# Fitting a minibinder to a bacterial four-helix bundle protein

The site on this bacterial four-helix bundle protein poses a problem of mixed chemistry. Nonpolar side chains and exposed backbone groups lie among lysines, arginine and glutamates, with the N-terminal tail alongside. A binder has to cover the greasy surface while compensating the polar groups it takes away from water.

Target sequence: MPKITAFEELTCWKEARTLVKKIYSATHESPFSKDFGLRDQIQRASVSVMTNISEGFSRYHRKESVRFFDFSQSSAAEVKSLLYVAEDLGYLSNEKAKELREQATSCQRLVLGLIKHFNKQ

Starting binder, 75 residues: MSEKEKKRAKELVKLLEKLAVKLAKNGQKEIARQLRDMAKEAKKGNMDFDDVLFYFAYAPIPSDVIKEYLKFFDQ

All structures and outcomes described here are computed predictions, and none was measured in a laboratory. Each step made one or two replacements in the baseline, the best design up to that point, and was judged against it.

## Helix 3 and the target's N-terminus

Step 1, A57L in binder helix 3, was computed to be unfavorable. The alanine had rested against target L110 and L114 while its backbone hydrogen-bonded to the backbone of target T11 and C12. With leucine, the binder could not be placed reliably. Such a close approach of the main chains probably leaves little room for a larger side chain.

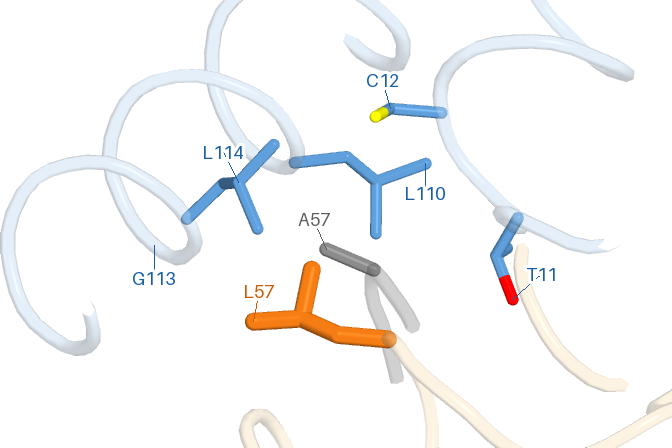
A57L beside target T11, C12, L110 and L114, with the old side chain in gray, the new one in orange and target residues in blue. The close-ups each come from a single predicted structure, whose polar contacts are dashed; the text counts only contacts that most of the models share.

Step 2, Y55F in the same helix, scored level with the baseline and was not kept. Tyrosine had touched target M1 and P2, whereas phenylalanine retained only M1. The hydroxyl apparently contributed little.

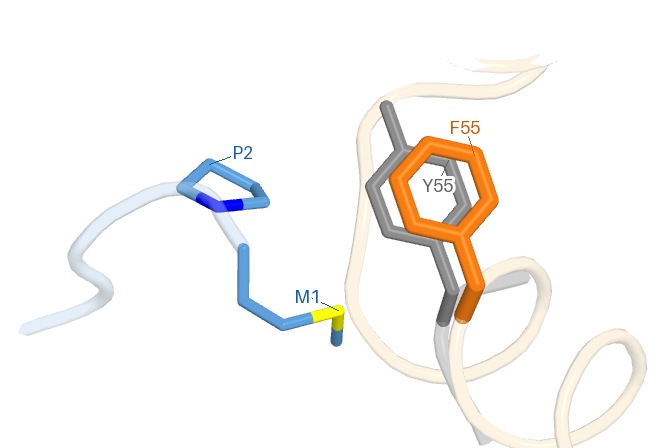
Y55F next to target M1 and P2.

Step 3, D51E near the start of helix 3, was predicted to stabilize the complex greatly and became the baseline. Aspartate had formed a salt bridge with target K120. Glutamate kept it and added a hydrogen bond to target H117, presumably because the extra methylene gave the carboxylate enough reach for both. Elsewhere, binder Y58 met target P2 and binder L70 met target L110, while binder L53 left target R109.

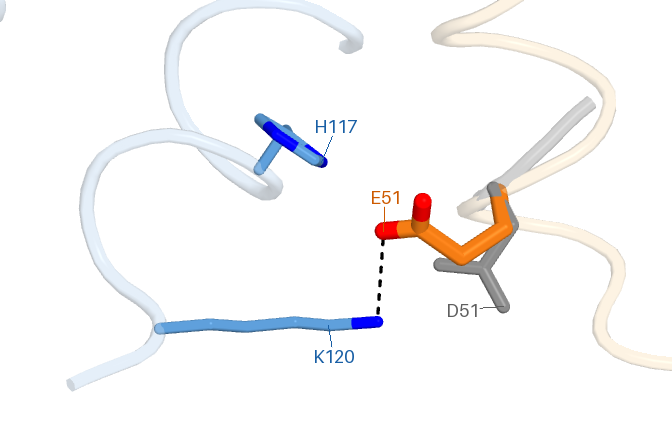
D51E with target H117 and K120.

Step 4, Q34D in binder helix 2, scored above the baseline and was carried forward with E51. Glutamine had only grazed target M1, but aspartate hydrogen-bonded to its backbone. Binder E30 also settled against target P2 and binder P60 against target I4, although Y58 gave up its contact with that proline. The short acidic side chain may have helped hold the target's tail against the binder.

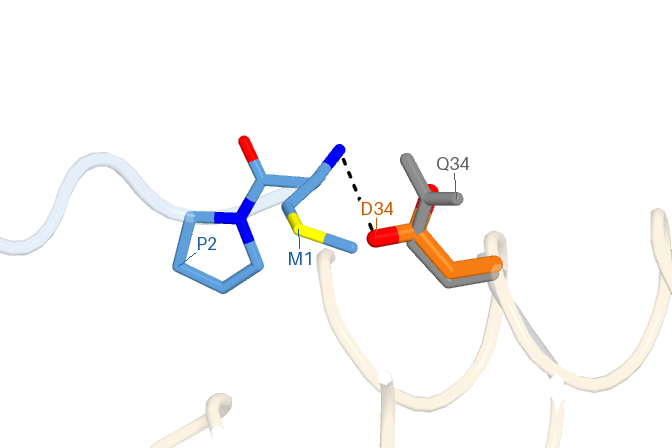
Q34D near target M1 and P2.

## Helices 3 and 4 along the target's C-terminal helix

Step 5, F54L/A57I in helix 3, was computed to be strongly unfavorable. Binder F54 had lain among target M1, G113, L114 and H117, and A57 had held the backbone pairing. No dependable arrangement emerged for the variant. Removing the ring and crowding the alanine's site are both plausible causes, which this step could not separate.

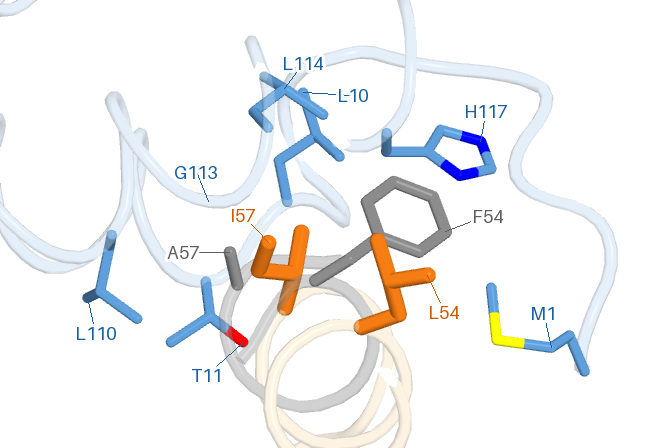
F54L/A57I among target M1, T11, L110, L114 and H117.

Step 6, D74R at the end of binder helix 4, left the predicted stability essentially unchanged, so the baseline stood. The salt bridge to target R109 gave way to a glancing contact with target E102, and binder S63 lost its hydrogen bond to target E15. New contacts from binder Y58, I61 and I66 to target F57, T11 and L110, respectively, may have offset those losses.

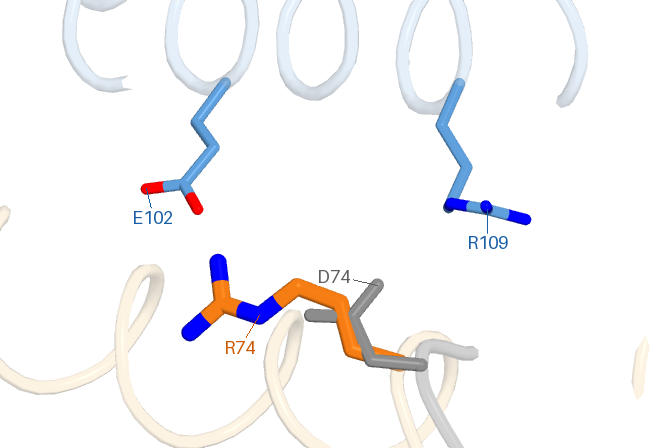
D74R with target E102 and R109.

Step 7, F54Q, scored far below the baseline. Glutamine stayed against target G113, touched target K116 and hydrogen-bonded to target K120, but abandoned the ring's other partners. The hydrogen bond from binder E51 to target H117 also disappeared. A new polar contact seemed poor compensation for a broad nonpolar face.

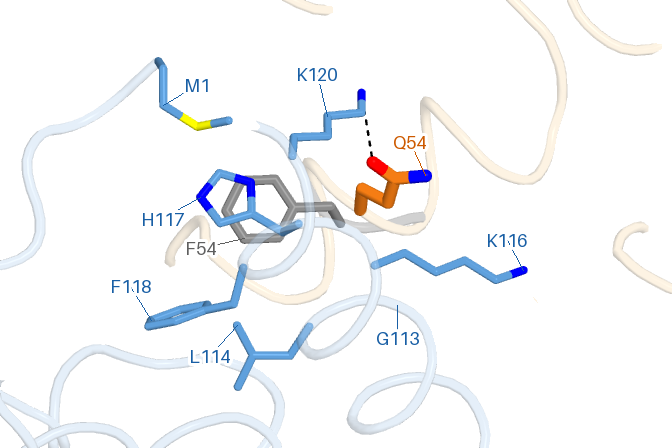
F54Q amid target M1, G113, L114, K116, H117 and K120.

Step 8, F54D, was expected to give a much weaker binder. The prediction yielded no trustworthy pose, so there were no new contacts to inspect. Aspartate would cover little of the surface that the ring had occupied around target L114, and burying its charge there would probably be costly.

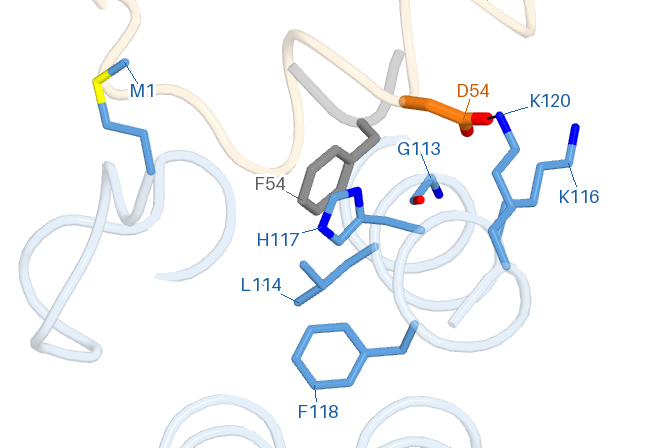
F54D with target M1, G113, L114 and H117.

Step 9, F73Q in helix 4, was predicted to destabilize the complex. Phenylalanine had leaned on target R109, whereas the glutamine residue reached that arginine through a backbone hydrogen bond. An aromatic face suits arginine's flat guanidinium and aliphatic stem, and a polar amide may have been a poor substitute.

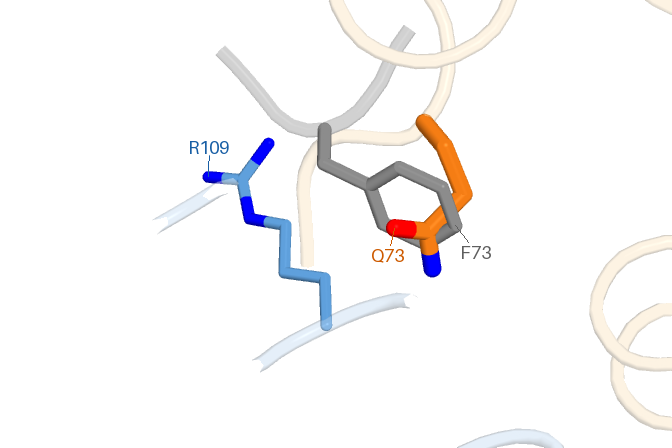
F73Q beside target R109.

Step 10, F54I, was computed to be highly unfavorable. Isoleucine touched target K116 and H117 but no longer reached target M1, G113 or L114, and the hydrogen bonds made by binder D34 and E51 were lost. Together with the glutamine and aspartate results, this suggested that the site needed the ring's size and flat shape as well as its hydrophobicity.

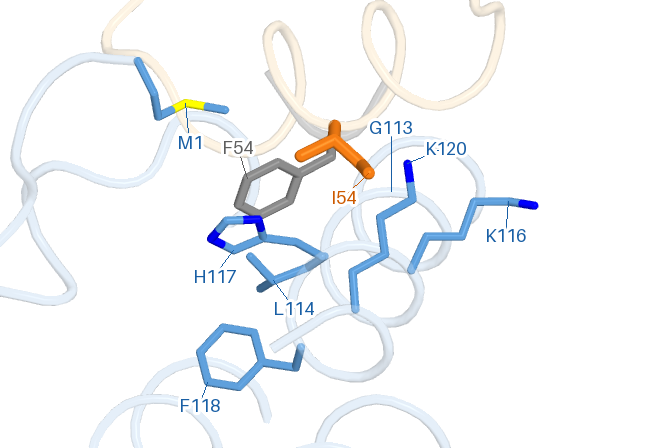
F54I among target M1, G113, L114, K116 and H117.

## The connecting loop and its flanks

Step 11, F56T/S63H in helices 3 and 4, scored well below the baseline, a large drop. Binder F56 had only brushed target T11 and L110, and threonine sat against that leucine. Histidine preserved the serine's hydrogen bond to target E15 and added packing there, while binder L53 lost target L110. These modest shifts do not explain so large a penalty, and neither replacement was tested alone.

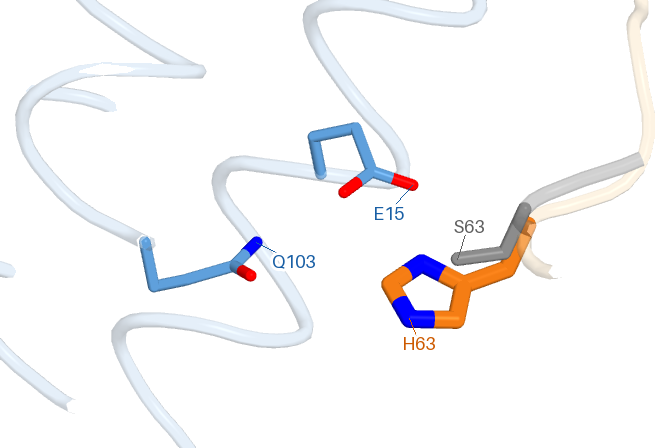
S63H with target E15 and Q103.

Step 12, A59S in the loop between those helices, was expected to make a weaker binder. Serine, like alanine, touched target P2 and made a backbone hydrogen bond to target T11. The contacts therefore offer no explanation, though partly burying a hydroxyl could carry a cost.

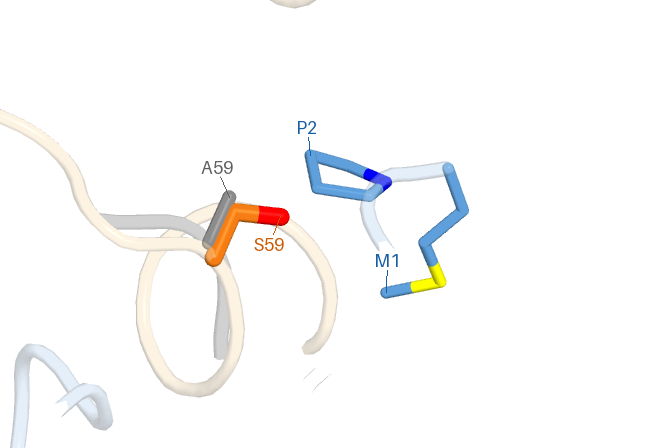
A59S near target M1 and P2.

Step 13, A59L, was predicted to destabilize the complex severely. The backbone bond to target T11 survived, but both position 59 and binder E30 lost target P2. Binder D34 released target M1, and binder D48 lost a salt bridge to target K120. The bulkier side chain probably displaced the target's tail from helix 2.

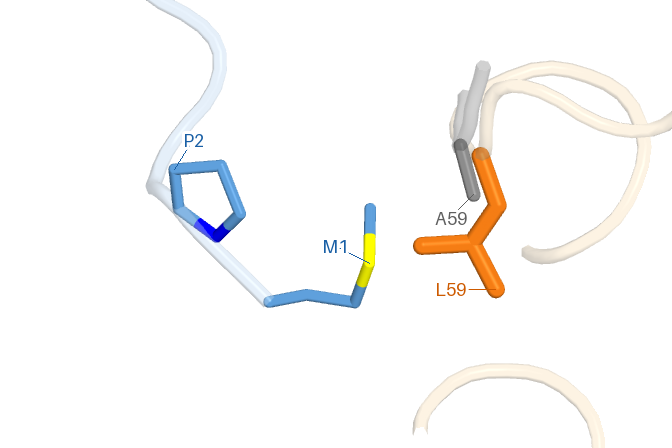
A59L beside target M1 and P2.

## The charged rim and neighboring surfaces

Step 14, D74A, scored below the baseline. The salt bridge to target R109 vanished, and alanine found no lasting partner. Arginine had surrendered the same bridge without penalty, so the likely difference was that alanine brought nothing in exchange.

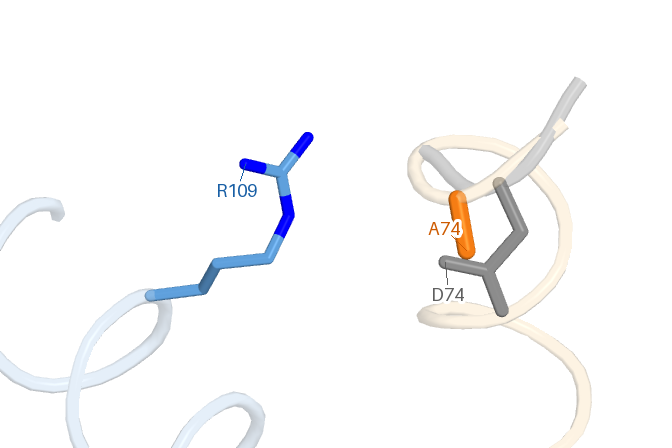
D74A next to target R109.

Step 15, D50A/L70T in helices 3 and 4, was computed to be very unfavorable. Alanine removed the salt bridge to target K116 and scarcely reached that lysine. Threonine kept the leucine's contact with target S106 but lost target L110. Binder L53 and E51 shed contacts too, and new hydrogen bonds from binder Y58 to the target's tail evidently did not compensate. Either replacement, or both, could have been responsible.

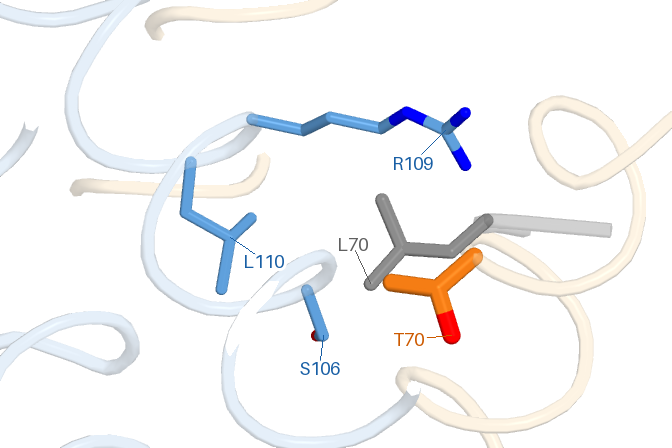
L70T with target S106, R109 and L110.

Step 16, F54I/Y55L, was expected to produce a far weaker binder. Both rings had touched target M1, with Y55 also covering target P2, and without them the binder had no reliable placement. F54I alone had already carried a large penalty, so the effect of Y55L remained unknown.

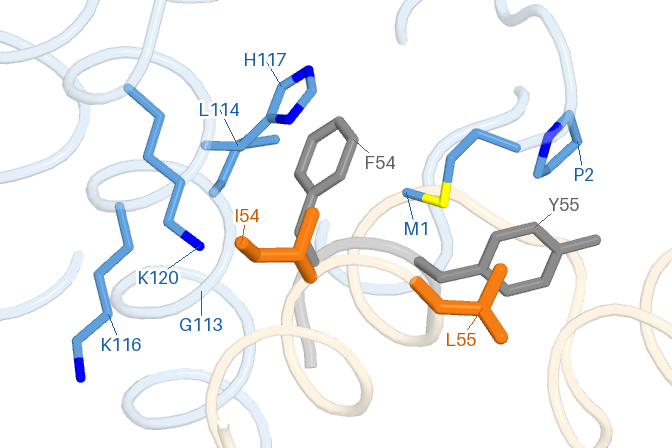
F54I/Y55L among target M1, P2, G113, L114 and H117.

Step 17, F73M/D74R in helix 4, was computed to be favorable, and both replacements entered the baseline. Position 73 exchanged ring packing for a backbone hydrogen bond to target R109, while position 74 left its salt bridge to lie against target E102. Binder Y58 and I61 gained target F57 and T11, respectively, as some contacts with target P2 and E15 lapsed. D74R alone had been neutral, so methionine appeared to help in that setting, but it was never tried by itself. Glutamine had made the same backbone bond and fared worse, so that bond alone cannot explain the gain.

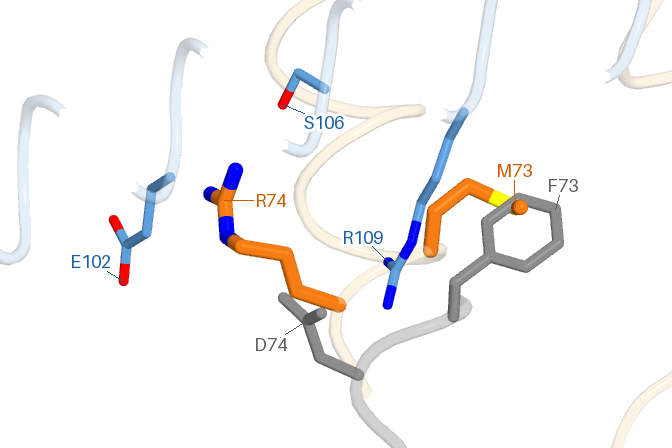
F73M/D74R alongside target E102, S106 and R109.

Step 18, E51D, scored far below the new baseline. Aspartate retained the salt bridge to target K120 but lost the hydrogen bond to target H117, and binder E30, I31 and D34 came away from the target's tail. This mirrored step 3 and supported the inference that reach mattered here, since the charge was identical.

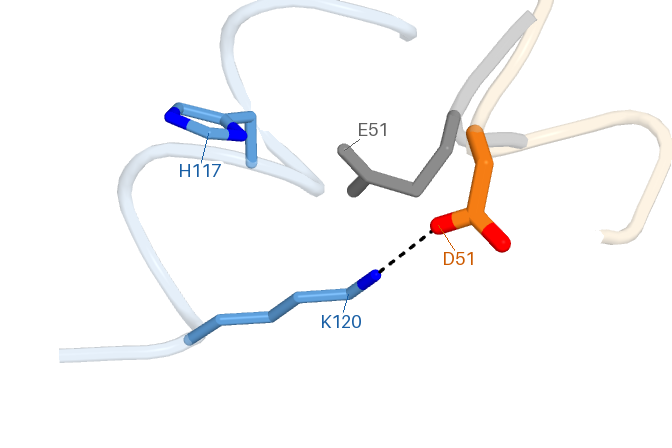
E51D with target H117 and K120.

Step 19, D34M/M73W, was predicted to destabilize the complex sharply. Methionine at 34 lost the hydrogen bond to target M1 and merely skimmed target P2, while tryptophan lay against target R109 in place of the backbone bond. Binder E30 and I31 left the tail, and E51 lost target H117. A loosened helix 2 is a reasonable interpretation, although the tryptophan's bulk may also have contributed.

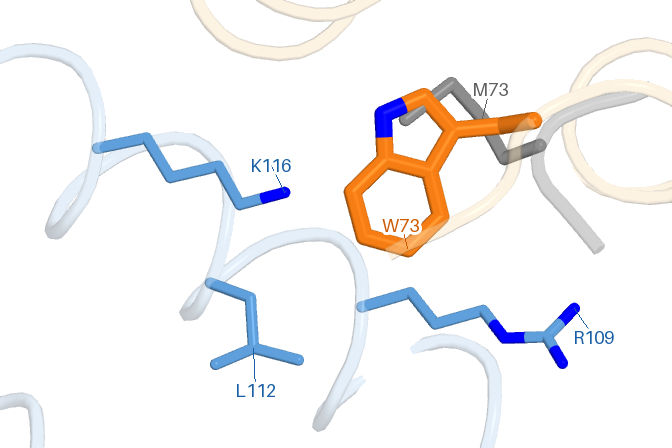
M73W near target R109, L112 and K116, with the old binder laid onto the new pose.

## The whole interface

The best design carried Q34D/D51E/F73M/D74R. It had a confidently predicted interface and was expected to be a much stronger binder than the starting design.

Its sequence: MSEKEKKRAKELVKLLEKLAVKLAKNGQKEIARDLRDMAKEAKKGNMDFDEVLFYFAYAPIPSDVIKEYLKFMRQ

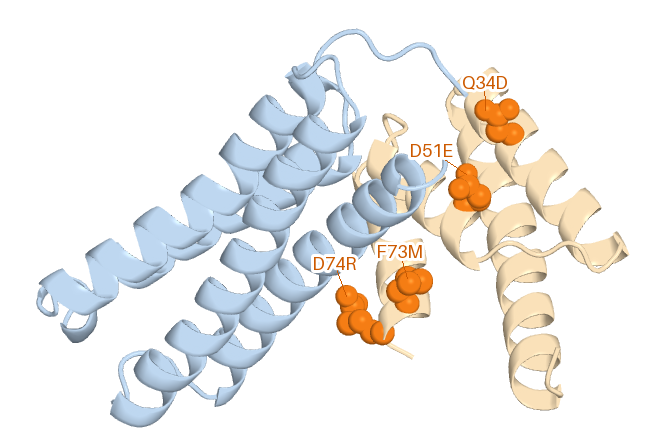
The whole final complex, with the target in pale blue, the binder in pale orange and the side chains of Q34D/D51E/F73M/D74R as orange spheres.

The predictions favor a binder whose helix 3 lays an aromatic ring at position 54 across target M1, G113, L114 and H117, with binder L53, Y58 and L70 covering the neighboring nonpolar surface. They favor alanine at 57, where the backbones pair, and at 59, beside the target's tail. Position 55 accepted either tyrosine or phenylalanine.

Around that center, the predictions prefer acids of suitable length: glutamate at 51 to reach target H117 and K120, and aspartate at 34 for the backbone of target M1. Binder D50 paired with target K116, though its contribution, like that of L70, was never isolated. At the end of helix 4, M73 and R74 were favored together. The replacements to avoid are smaller, nonaromatic side chains at 54, bulk at 57 or 59, serine at 59, a shortened acid at 51, glutamine at 73 and alanine at 74.